# A nanobody against the catalytic chain of ferredoxin-thioredoxin reductase

The surface this nanobody covers on the catalytic chain of ferredoxin-thioredoxin reductase is built from helices and the loops beside them, with hydrophobic side chains lying among charged and polar ones. However plausible they look, the structures and binding effects described here are all computed, and none is measured.

Target sequence: MRKTPKNLESLHKFAEAYAKLSRTYFCIDQSITALVIEGLARHKDDYGAPLCPCRHYENKKTEVLAAYWNCPCVPMRERKECHCMLFLQPSNEFSGESQLISKDDLQKHLS

Starting nanobody: QLQLQESGPGLVKPSETLSLTCTVSGGSISNKNYYWGWIRQPPGKGLEWIGHIGAFGFTEYEPSLENRVTISVDTSKNQFSLKLSSVTAADTAVYYCARESFTTDELHRGQGTLVTVSS

This is the structural model for those sequences.
Amino acid sequence: MRKTPKNLESLHKFAEAYAKLSRTYFCIDQSITALVIEGLARHKDDYGAPLCPCRHYENKKTEVLAAYWNCPCVPMRERKECHCMLFLQPSNEFSGESQLISKDDLQKHLS
Amino acid sequence: QLQLQESGPGLVKPSETLSLTCTVSGGSISNKNYYWGWIRQPPGKGLEWIGHIGAFGFTEYEPSLENRVTISVDTSKNQFSLKLSSVTAADTAVYYCARESFTTDELHRGQGTLVTVSS
Repeated sequence: MRKTPKNLESLHKFAEAYAKLSRTYFCIDQSITALVIEGLARHKDDYGAPLCPCRHYENKKTEVLAAYWNCPCVPMRERKECHCMLFLQPSNEFSGESQLISKDDLQKHLS
Repeated sequence: QLQLQESGPGLVKPSETLSLTCTVSGGSISNKNYYWGWIRQPPGKGLEWIGHIGAFGFTEYEPSLENRVTISVDTSKNQFSLKLSSVTAADTAVYYCARESFTTDELHRGQGTLVTVSS
């Protein structure tokens, strides 16, 4: 049985705030949104930073220290390029219309 | 109990396409908590990650292999596959399919299958 990450609420709030700040939207499939938020939270719990959960790393502690892929990662900050499809530009074919995901919807997709 | 079984030809000619299939039992390939991936071990070397695919079809590949690799899923058969094109002797390795946890460091690997690239 998986435990809820300690940082789930904080990464949930971060994701909604950053989508608004960056003028990006969550995916049309909000199960992806929920899964990525959980992955960020688990990485923060385990490694001390919200390292992108959607990439393969040889050593996650090294990548956390390098900070390049800590969310919001350098590609996202510089080019609005999110490899997890968490923060999508309106022109992206997978972009939804929402910058919010309710706590209930988040939990529903993670159970 | 989760099991991953590699299948495919053990011998591939240079310049041809290496094609392997992983059959998943004891779990669903559509489970979005997991990535389904391929790794390999060339003789005398360490493990090399090739790539993975998530439940929604999103892929990531090792940059040095990206031009030659395709990973795909057949949900009706509970299988995923690897195609590696234009092979050379450098692609000779034991190939493993794997289930990678999206949210933890857990990894489950198959037994591996040797693929030899030889004339």

Numbering runs sequentially along each chain and follows no antibody scheme. Each design is made from the parent, the best design so far, and edited positions always belong to the binder.

## The binder's three CDR loops

The starting nanobody cannot be placed reliably on the target, so its residues have no contacts to assign. The first design changes F to A at position 58 and E to G at position 60, both in CDR2. It is a poorer predicted binder, and its placement is also too uncertain to say why.

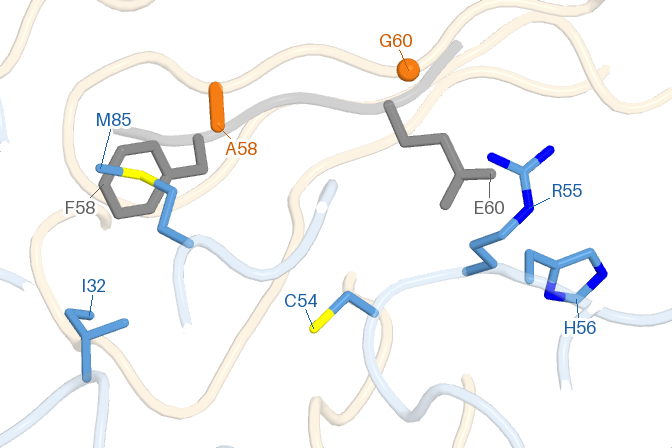
F to A at 58 and E to G at 60 near target R55 and M85, with old side chains gray, new ones orange and target residues blue. The close-ups each come from a single predicted structure, whose polar contacts are dashed; the text follows the consensus of the predictions, so the two can differ.

Also in CDR2, F to L at position 56 trades an aromatic ring for a branched aliphatic group. Predicted binding is about the same, with no settled pose, and the parent stays.

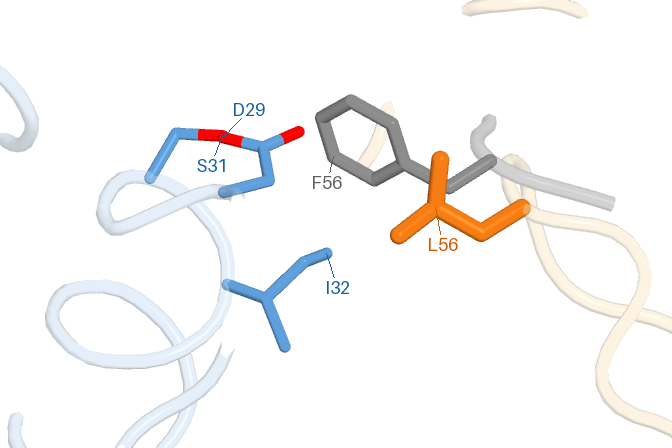
F to L at 56, with target D29, S31 and I32.

In CDR1, Y to V at position 35 removes a ring and its hydroxyl. This design is neither a better nor a poorer predicted binder. Its docking remains uncertain, and the edit is dropped.

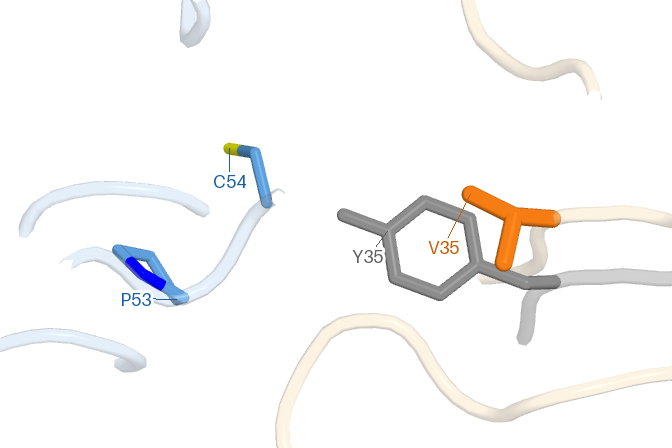
Y to V at 35, with target P53 and C54.

T to W at position 104 and D to I at position 105 make CDR3 more hydrophobic. The result is a poorer predicted binder, with no dependable contacts to interpret.

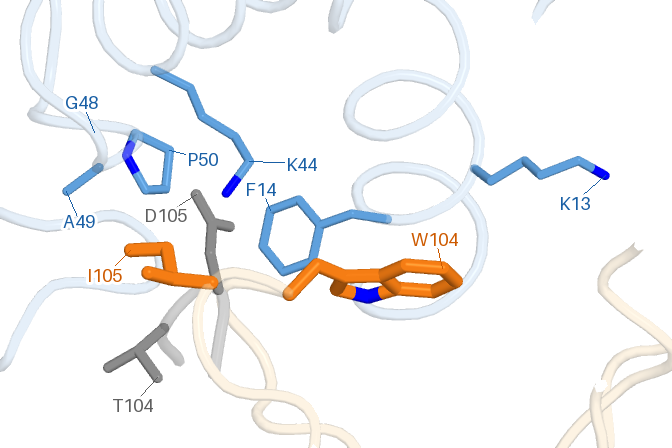
T to W at 104 and D to I at 105 near target F14 and K44, with the old binder laid onto the new pose.

The next design combines F to Y at position 58, E to D at position 60 and, in CDR3, F to D at position 102. It too is a poorer predicted binder, and where it sits is unresolved.

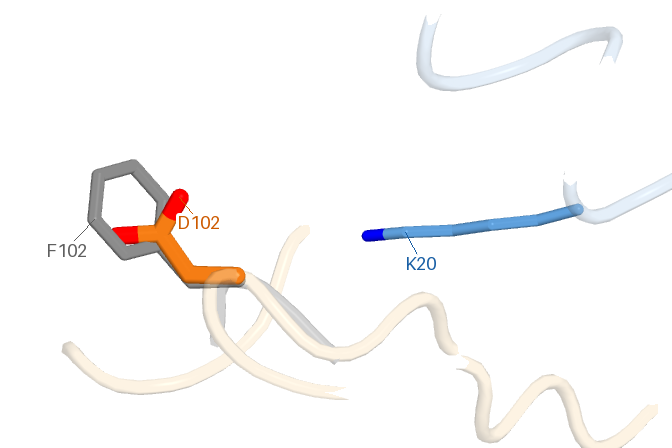
F to D at 102 near target K20, with the old binder superimposed on the new pose.

G to N at position 54 and F to L at position 56, in CDR2, come with F to Y at position 102. This is a better predicted binder and becomes the parent. A credible pose appears: binder Y102 lies against target L35, V36 and C54, binder L56 meets target I32 and F94, and binder N54 grazes target M85. Covering these hydrophobic residues probably helps, but the leucine made no difference alone, and no single edit can be credited.

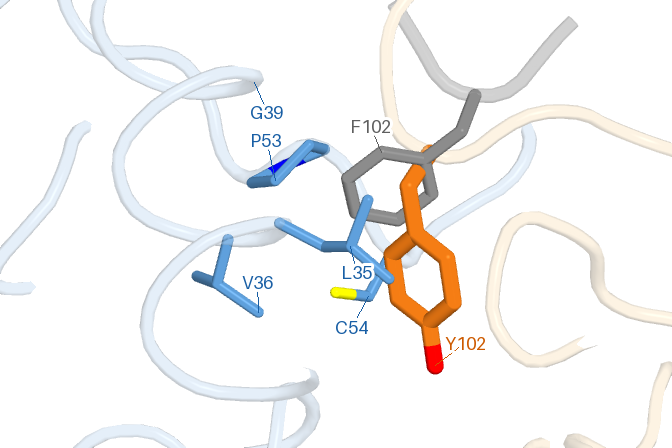
F to Y at 102, with target L35, V36 and C54.

## Around the target's helical face

D to E at position 105 lengthens an acid that hydrogen-bonds to target Y47 and forms a salt bridge with target K60. The design is a poorer predicted binder and no longer docks convincingly. Since the charge is unchanged, the likely issue is reach: one more methylene may displace the carboxylate from both partners.

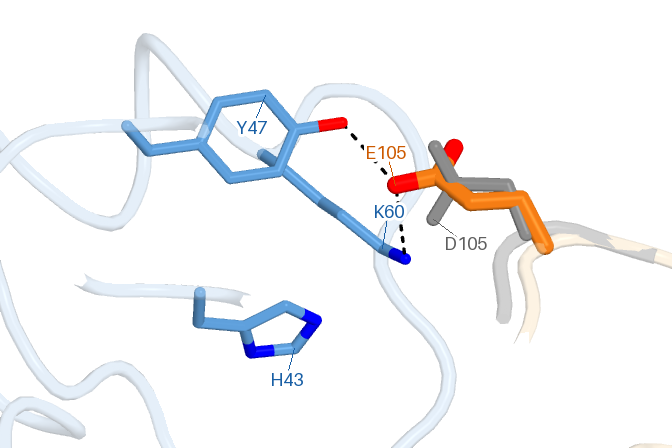
D to E at 105, with target H43, Y47 and K60.

In CDR1, N to R at position 33 replaces a residue that only brushes target L35. A better predicted binder results, and the edit is carried forward. The arginine rests on target L35 and hydrogen-bonds to the backbone of target L110. Those gains apparently outweigh its nearness to the positively charged target R2 and the loss of contact between binder L56 and target F94.

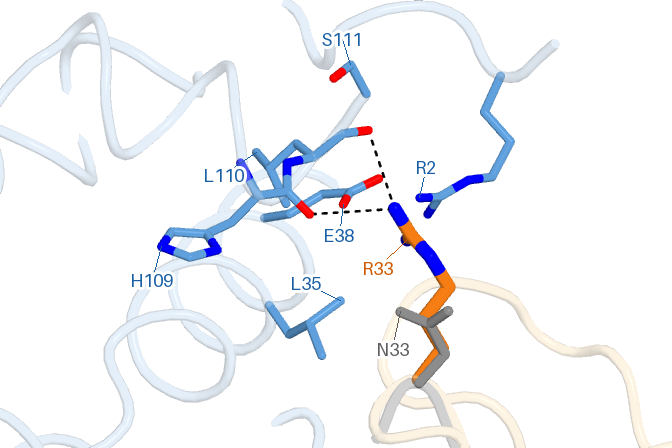
N to R at 33, with target R2, L35 and L110.

## CDR1, CDR2 and the target's loops

One design changes K to H at position 32, Y to E at position 35 and F to A at position 58. In the parent, the CDR1 lysine forms a salt bridge with target D29, the tyrosine touches target C54, and the phenylalanine covers target H83 and M85. This is a far poorer predicted binder. The histidine shifts to target S31, the glutamate finds no lasting partner, and the alanine keeps only target M85. Losing the salt bridge and two aromatic contacts could each contribute.

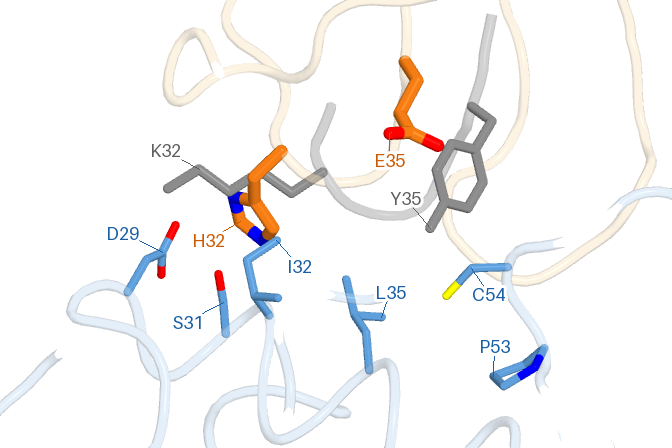
K to H at 32 and Y to E at 35, with target D29, S31 and C54.

F to A at position 58 and E to G at position 60 now return on the current parent. Here the phenylalanine contacts target H83 and M85, while the glutamate makes a salt bridge with target R55 and a hydrogen bond to target H83. The pair gives a far better predicted binder, the new parent. Binder A58 sits against target M85 and F94, binder G60 skims target H83, and binder Y35 gains hydrogen bonds to the backbone of target P53 and R55, along with packing against that proline. Less bulk in CDR2 may let the nanobody settle into a closer fit. The same pair hurt the starting design, so its value depends on the rest of the binder.

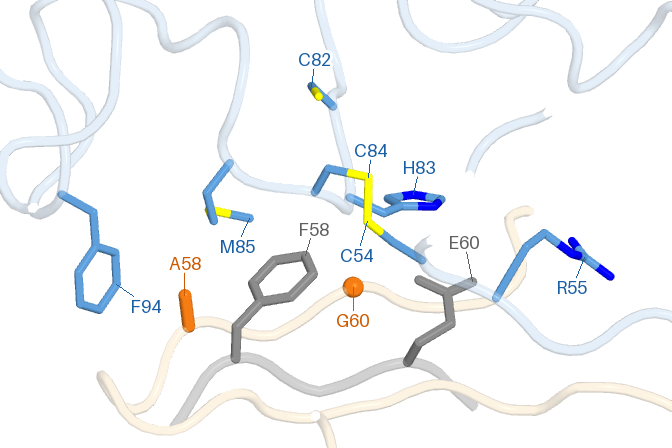
F to A at 58 and E to G at 60, with target R55, H83, M85 and F94.

K to L at position 32 removes the partner of target D29, and Y to T at position 61 alters a residue whose backbone hydrogen-bonds to target H83. Together they make a poorer predicted binder. The leucine leans on target I32, the threonine hardly reaches target H83, and binder L56 leaves target D29 and I32. The new hydrophobic contact seems not to repay these losses.

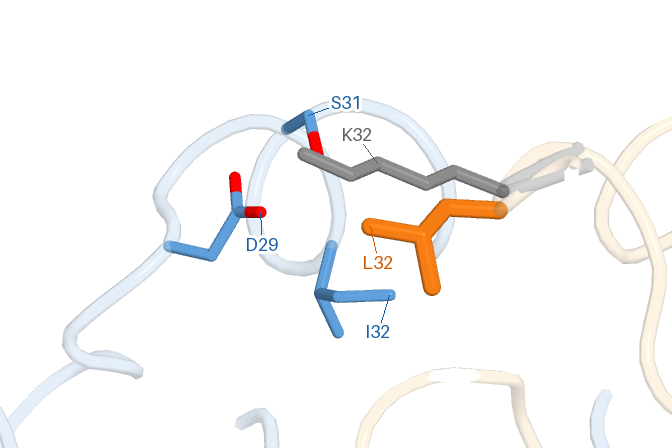
K to L at 32, with target D29, S31 and I32.

N to R at position 54 and G to A at position 60 enlarge two lightly engaged residues, the first near target I32 and M85, the second near target H83. The design is a much poorer predicted binder. The arginine bonds to the backbone of target H83, while binder H52 loses its own hold there and the alanine makes no stable contact. Binder R33 picks up target S111, but binder L56 leaves target D29. Crowding within CDR2 is a plausible cause.

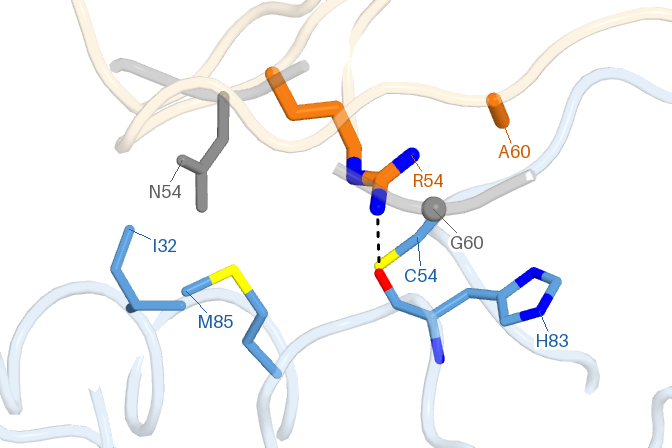
N to R at 54 and G to A at 60, with target I32, H83 and M85.

G to Y at position 57 is paired with Y to D at position 102. The glycine just reaches target F94, and the parent's tyrosine covers target L35, V36 and C54. What emerges is a far poorer predicted binder without a reliable pose. A charge against a hydrophobic patch could explain this, as could a large ring forced into a glycine position.

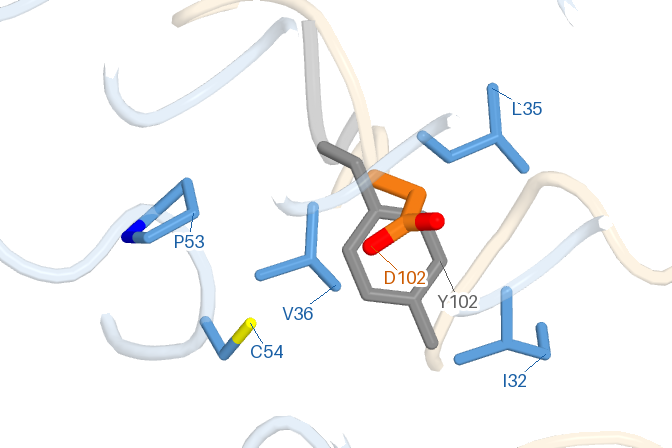
Y to D at 102 near target L35, V36 and C54, with the variant laid onto the earlier design's pose.

K to T at position 32, on its own, replaces the lysine paired with target D29. It yields a far poorer predicted binder. The threonine makes only glancing contacts with target D29, S31, I32 and L35, and binder Y35 loses its hold on target P53 and R55. The salt bridge probably helps position CDR1 as a whole, which fits the histidine and leucine designs too.

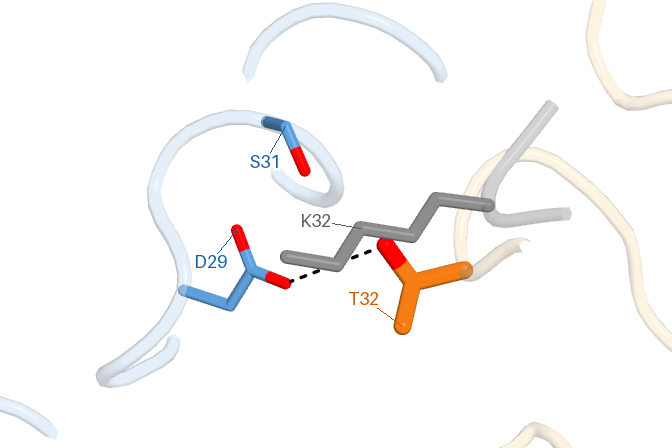
K to T at 32, with target D29 and S31.

R to I at position 33 and A to V at position 58 put beta-branched side chains where arginine meets target L35 and alanine meets target M85 and F94. This design is a much poorer predicted binder. Its placement becomes uncertain, so no contacts reveal which edit is responsible.

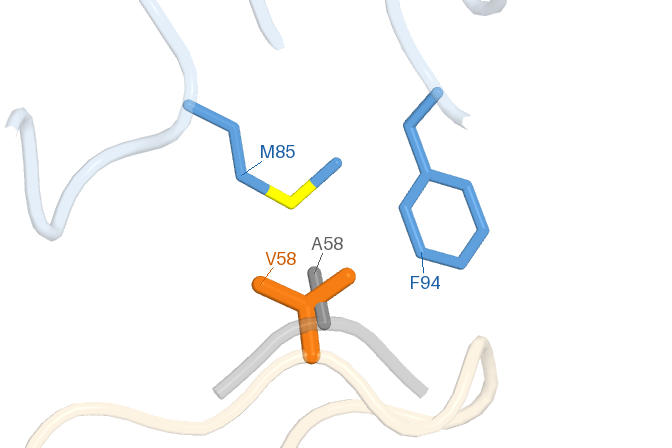
A to V at 58, with target M85 and F94.

## Around target H56 and H83

N to D at position 31 changes a CDR1 residue with no regular partner, while E to L at position 100 changes a CDR3 residue that touches and hydrogen-bonds to target H56. The design is a better predicted binder, and both edits are kept. Binder D31 still has no steady contact, and binder L100 lies against target H56. Framework L47 gains packing and a backbone hydrogen bond with target E58, and binder T103 bonds to target S111, although binder R33 leaves target L35 and binder H52 leaves target C54. Leucine may be cheaper to bury than glutamate, but the two edits are not separated.

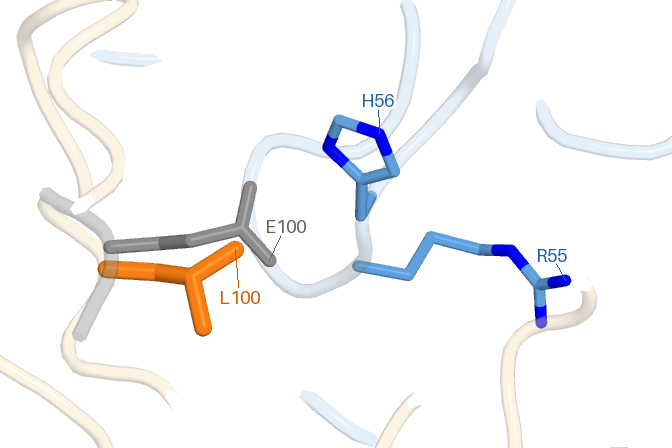
E to L at 100, with target R55 and H56.

A to F at position 58 restores the ring where alanine contacts target M85 and F94. It is about as good a predicted binder as the parent, which keeps its alanine. The ring adds target H83 to those contacts, and binder L56 trades target D29 for M85. Since either size is tolerated, the earlier gain from editing positions 58 and 60 probably owes more to the glycine.

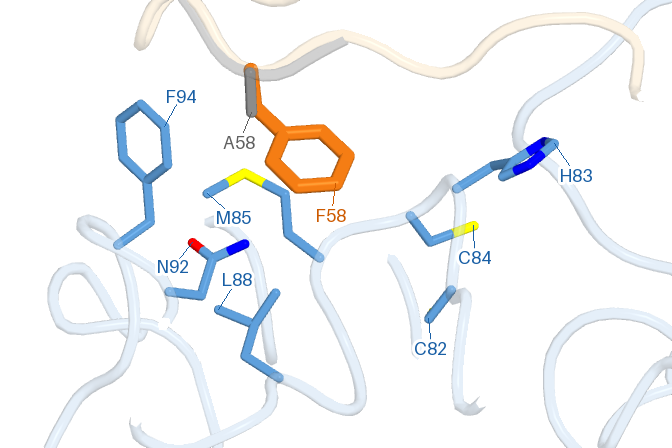
A to F at 58, with target H83, M85 and F94.

Y to V at position 35, A to M at position 58 and G to H at position 60 come together. The tyrosine holds target P53, C54 and R55, the alanine meets target M85 and F94, and the glycine grazes target H83. The combination is a poorer predicted binder. Methionine keeps the alanine's partners, histidine bonds to the backbone of target C82 and H83, and binder H52 and L100 gain target C54. Valine, however, scarcely reaches that cysteine, and binder L47 and L56 lose packing. The added contacts apparently cannot make up for these losses and the tyrosine's hydrogen bonds.

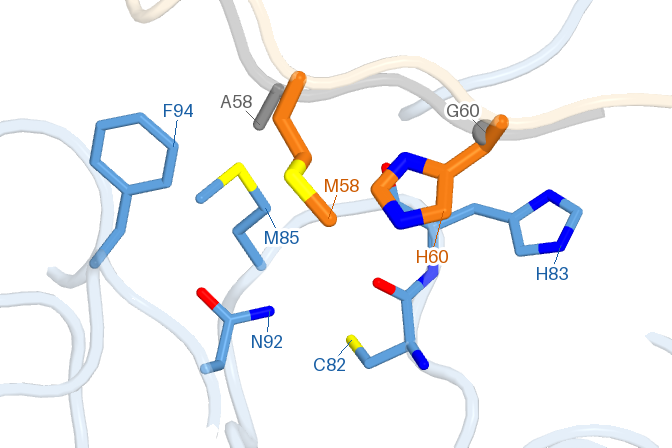
A to M at 58 and G to H at 60, with target C82, H83, M85 and F94.

G to N at position 60 and L to E at position 100 replace the glycine beside target H83 and the leucine against target H56. This gives a poorer predicted binder. The asparagine bonds to the backbone of target H83, and the glutamate regains its bond to target H56. Yet binder H52 loses target H83, binder L47 no longer packs against target E58, and binder D105 comes near the like charge of target D46. The new hydrogen bonds may come at the expense of a better overall fit.

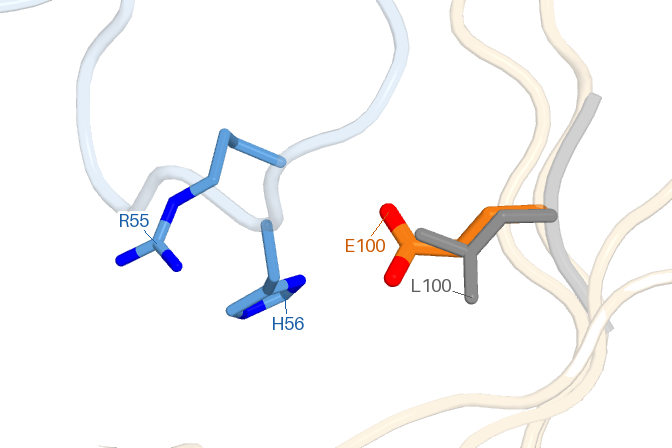
L to E at 100, with target R55 and H56.

## The whole interface

The best design is the one that introduced D31 and L100, and it also carries R33, N54, L56, A58, G60 and Y102. It is a far better predicted binder than the start, with a confidently modelled interface.

Final nanobody: QLQLQESGPGLVKPSETLSLTCTVSGGSISDKRYYWGWIRQPPGKGLEWIGHINALGATGYEPSLENRVTISVDTSKNQFSLKLSSVTAADTAVYYCARLSYTTDELHRGQGTLVTVSS

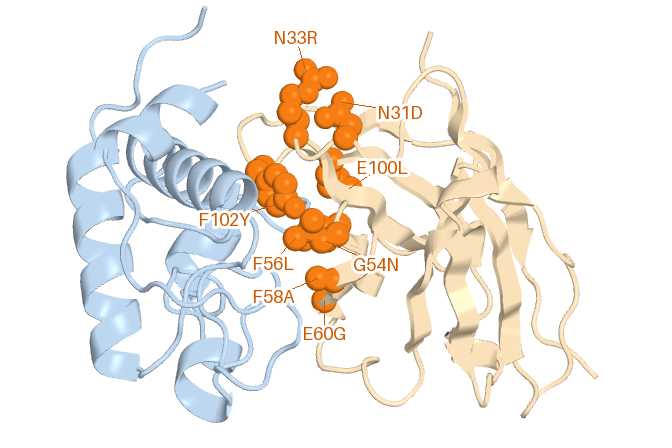
The final complex, with the target pale blue, the binder pale orange and side chains that differ from the start as orange spheres.

The predictions favor hydrophobic cover on the target's helical face and nearby loops: tyrosine at 102 over target L35, V36 and C54, leucine at 56 against target I32 and F94, and probably leucine at 100 on target H56. Position 58, facing target M85 and F94, accepts alanine or phenylalanine. Single edits support two charged anchors, lysine at 32 for target D29 and the short aspartate at 105 for target Y47 and K60. Arginine at 33 helps when introduced, though its contacts do not persist.

The modelled interface also relies on bonds to the target's backbone, from binder Y35 to target P53 and R55 and from binder H52 to target H83. The framework contributes as well, with binder I39, L47, W49 and E62 along the target loop bearing R55, H56 and E58.

The predictions favor glycine at 60, although that position is only ever edited alongside others. They argue against removing the lysine at 32 or lengthening the acid at 105 and, less directly, against an acid at 102 or extra bulk at 54 and 57. An added hydrogen bond is no sure gain here if neighboring residues lose their grip.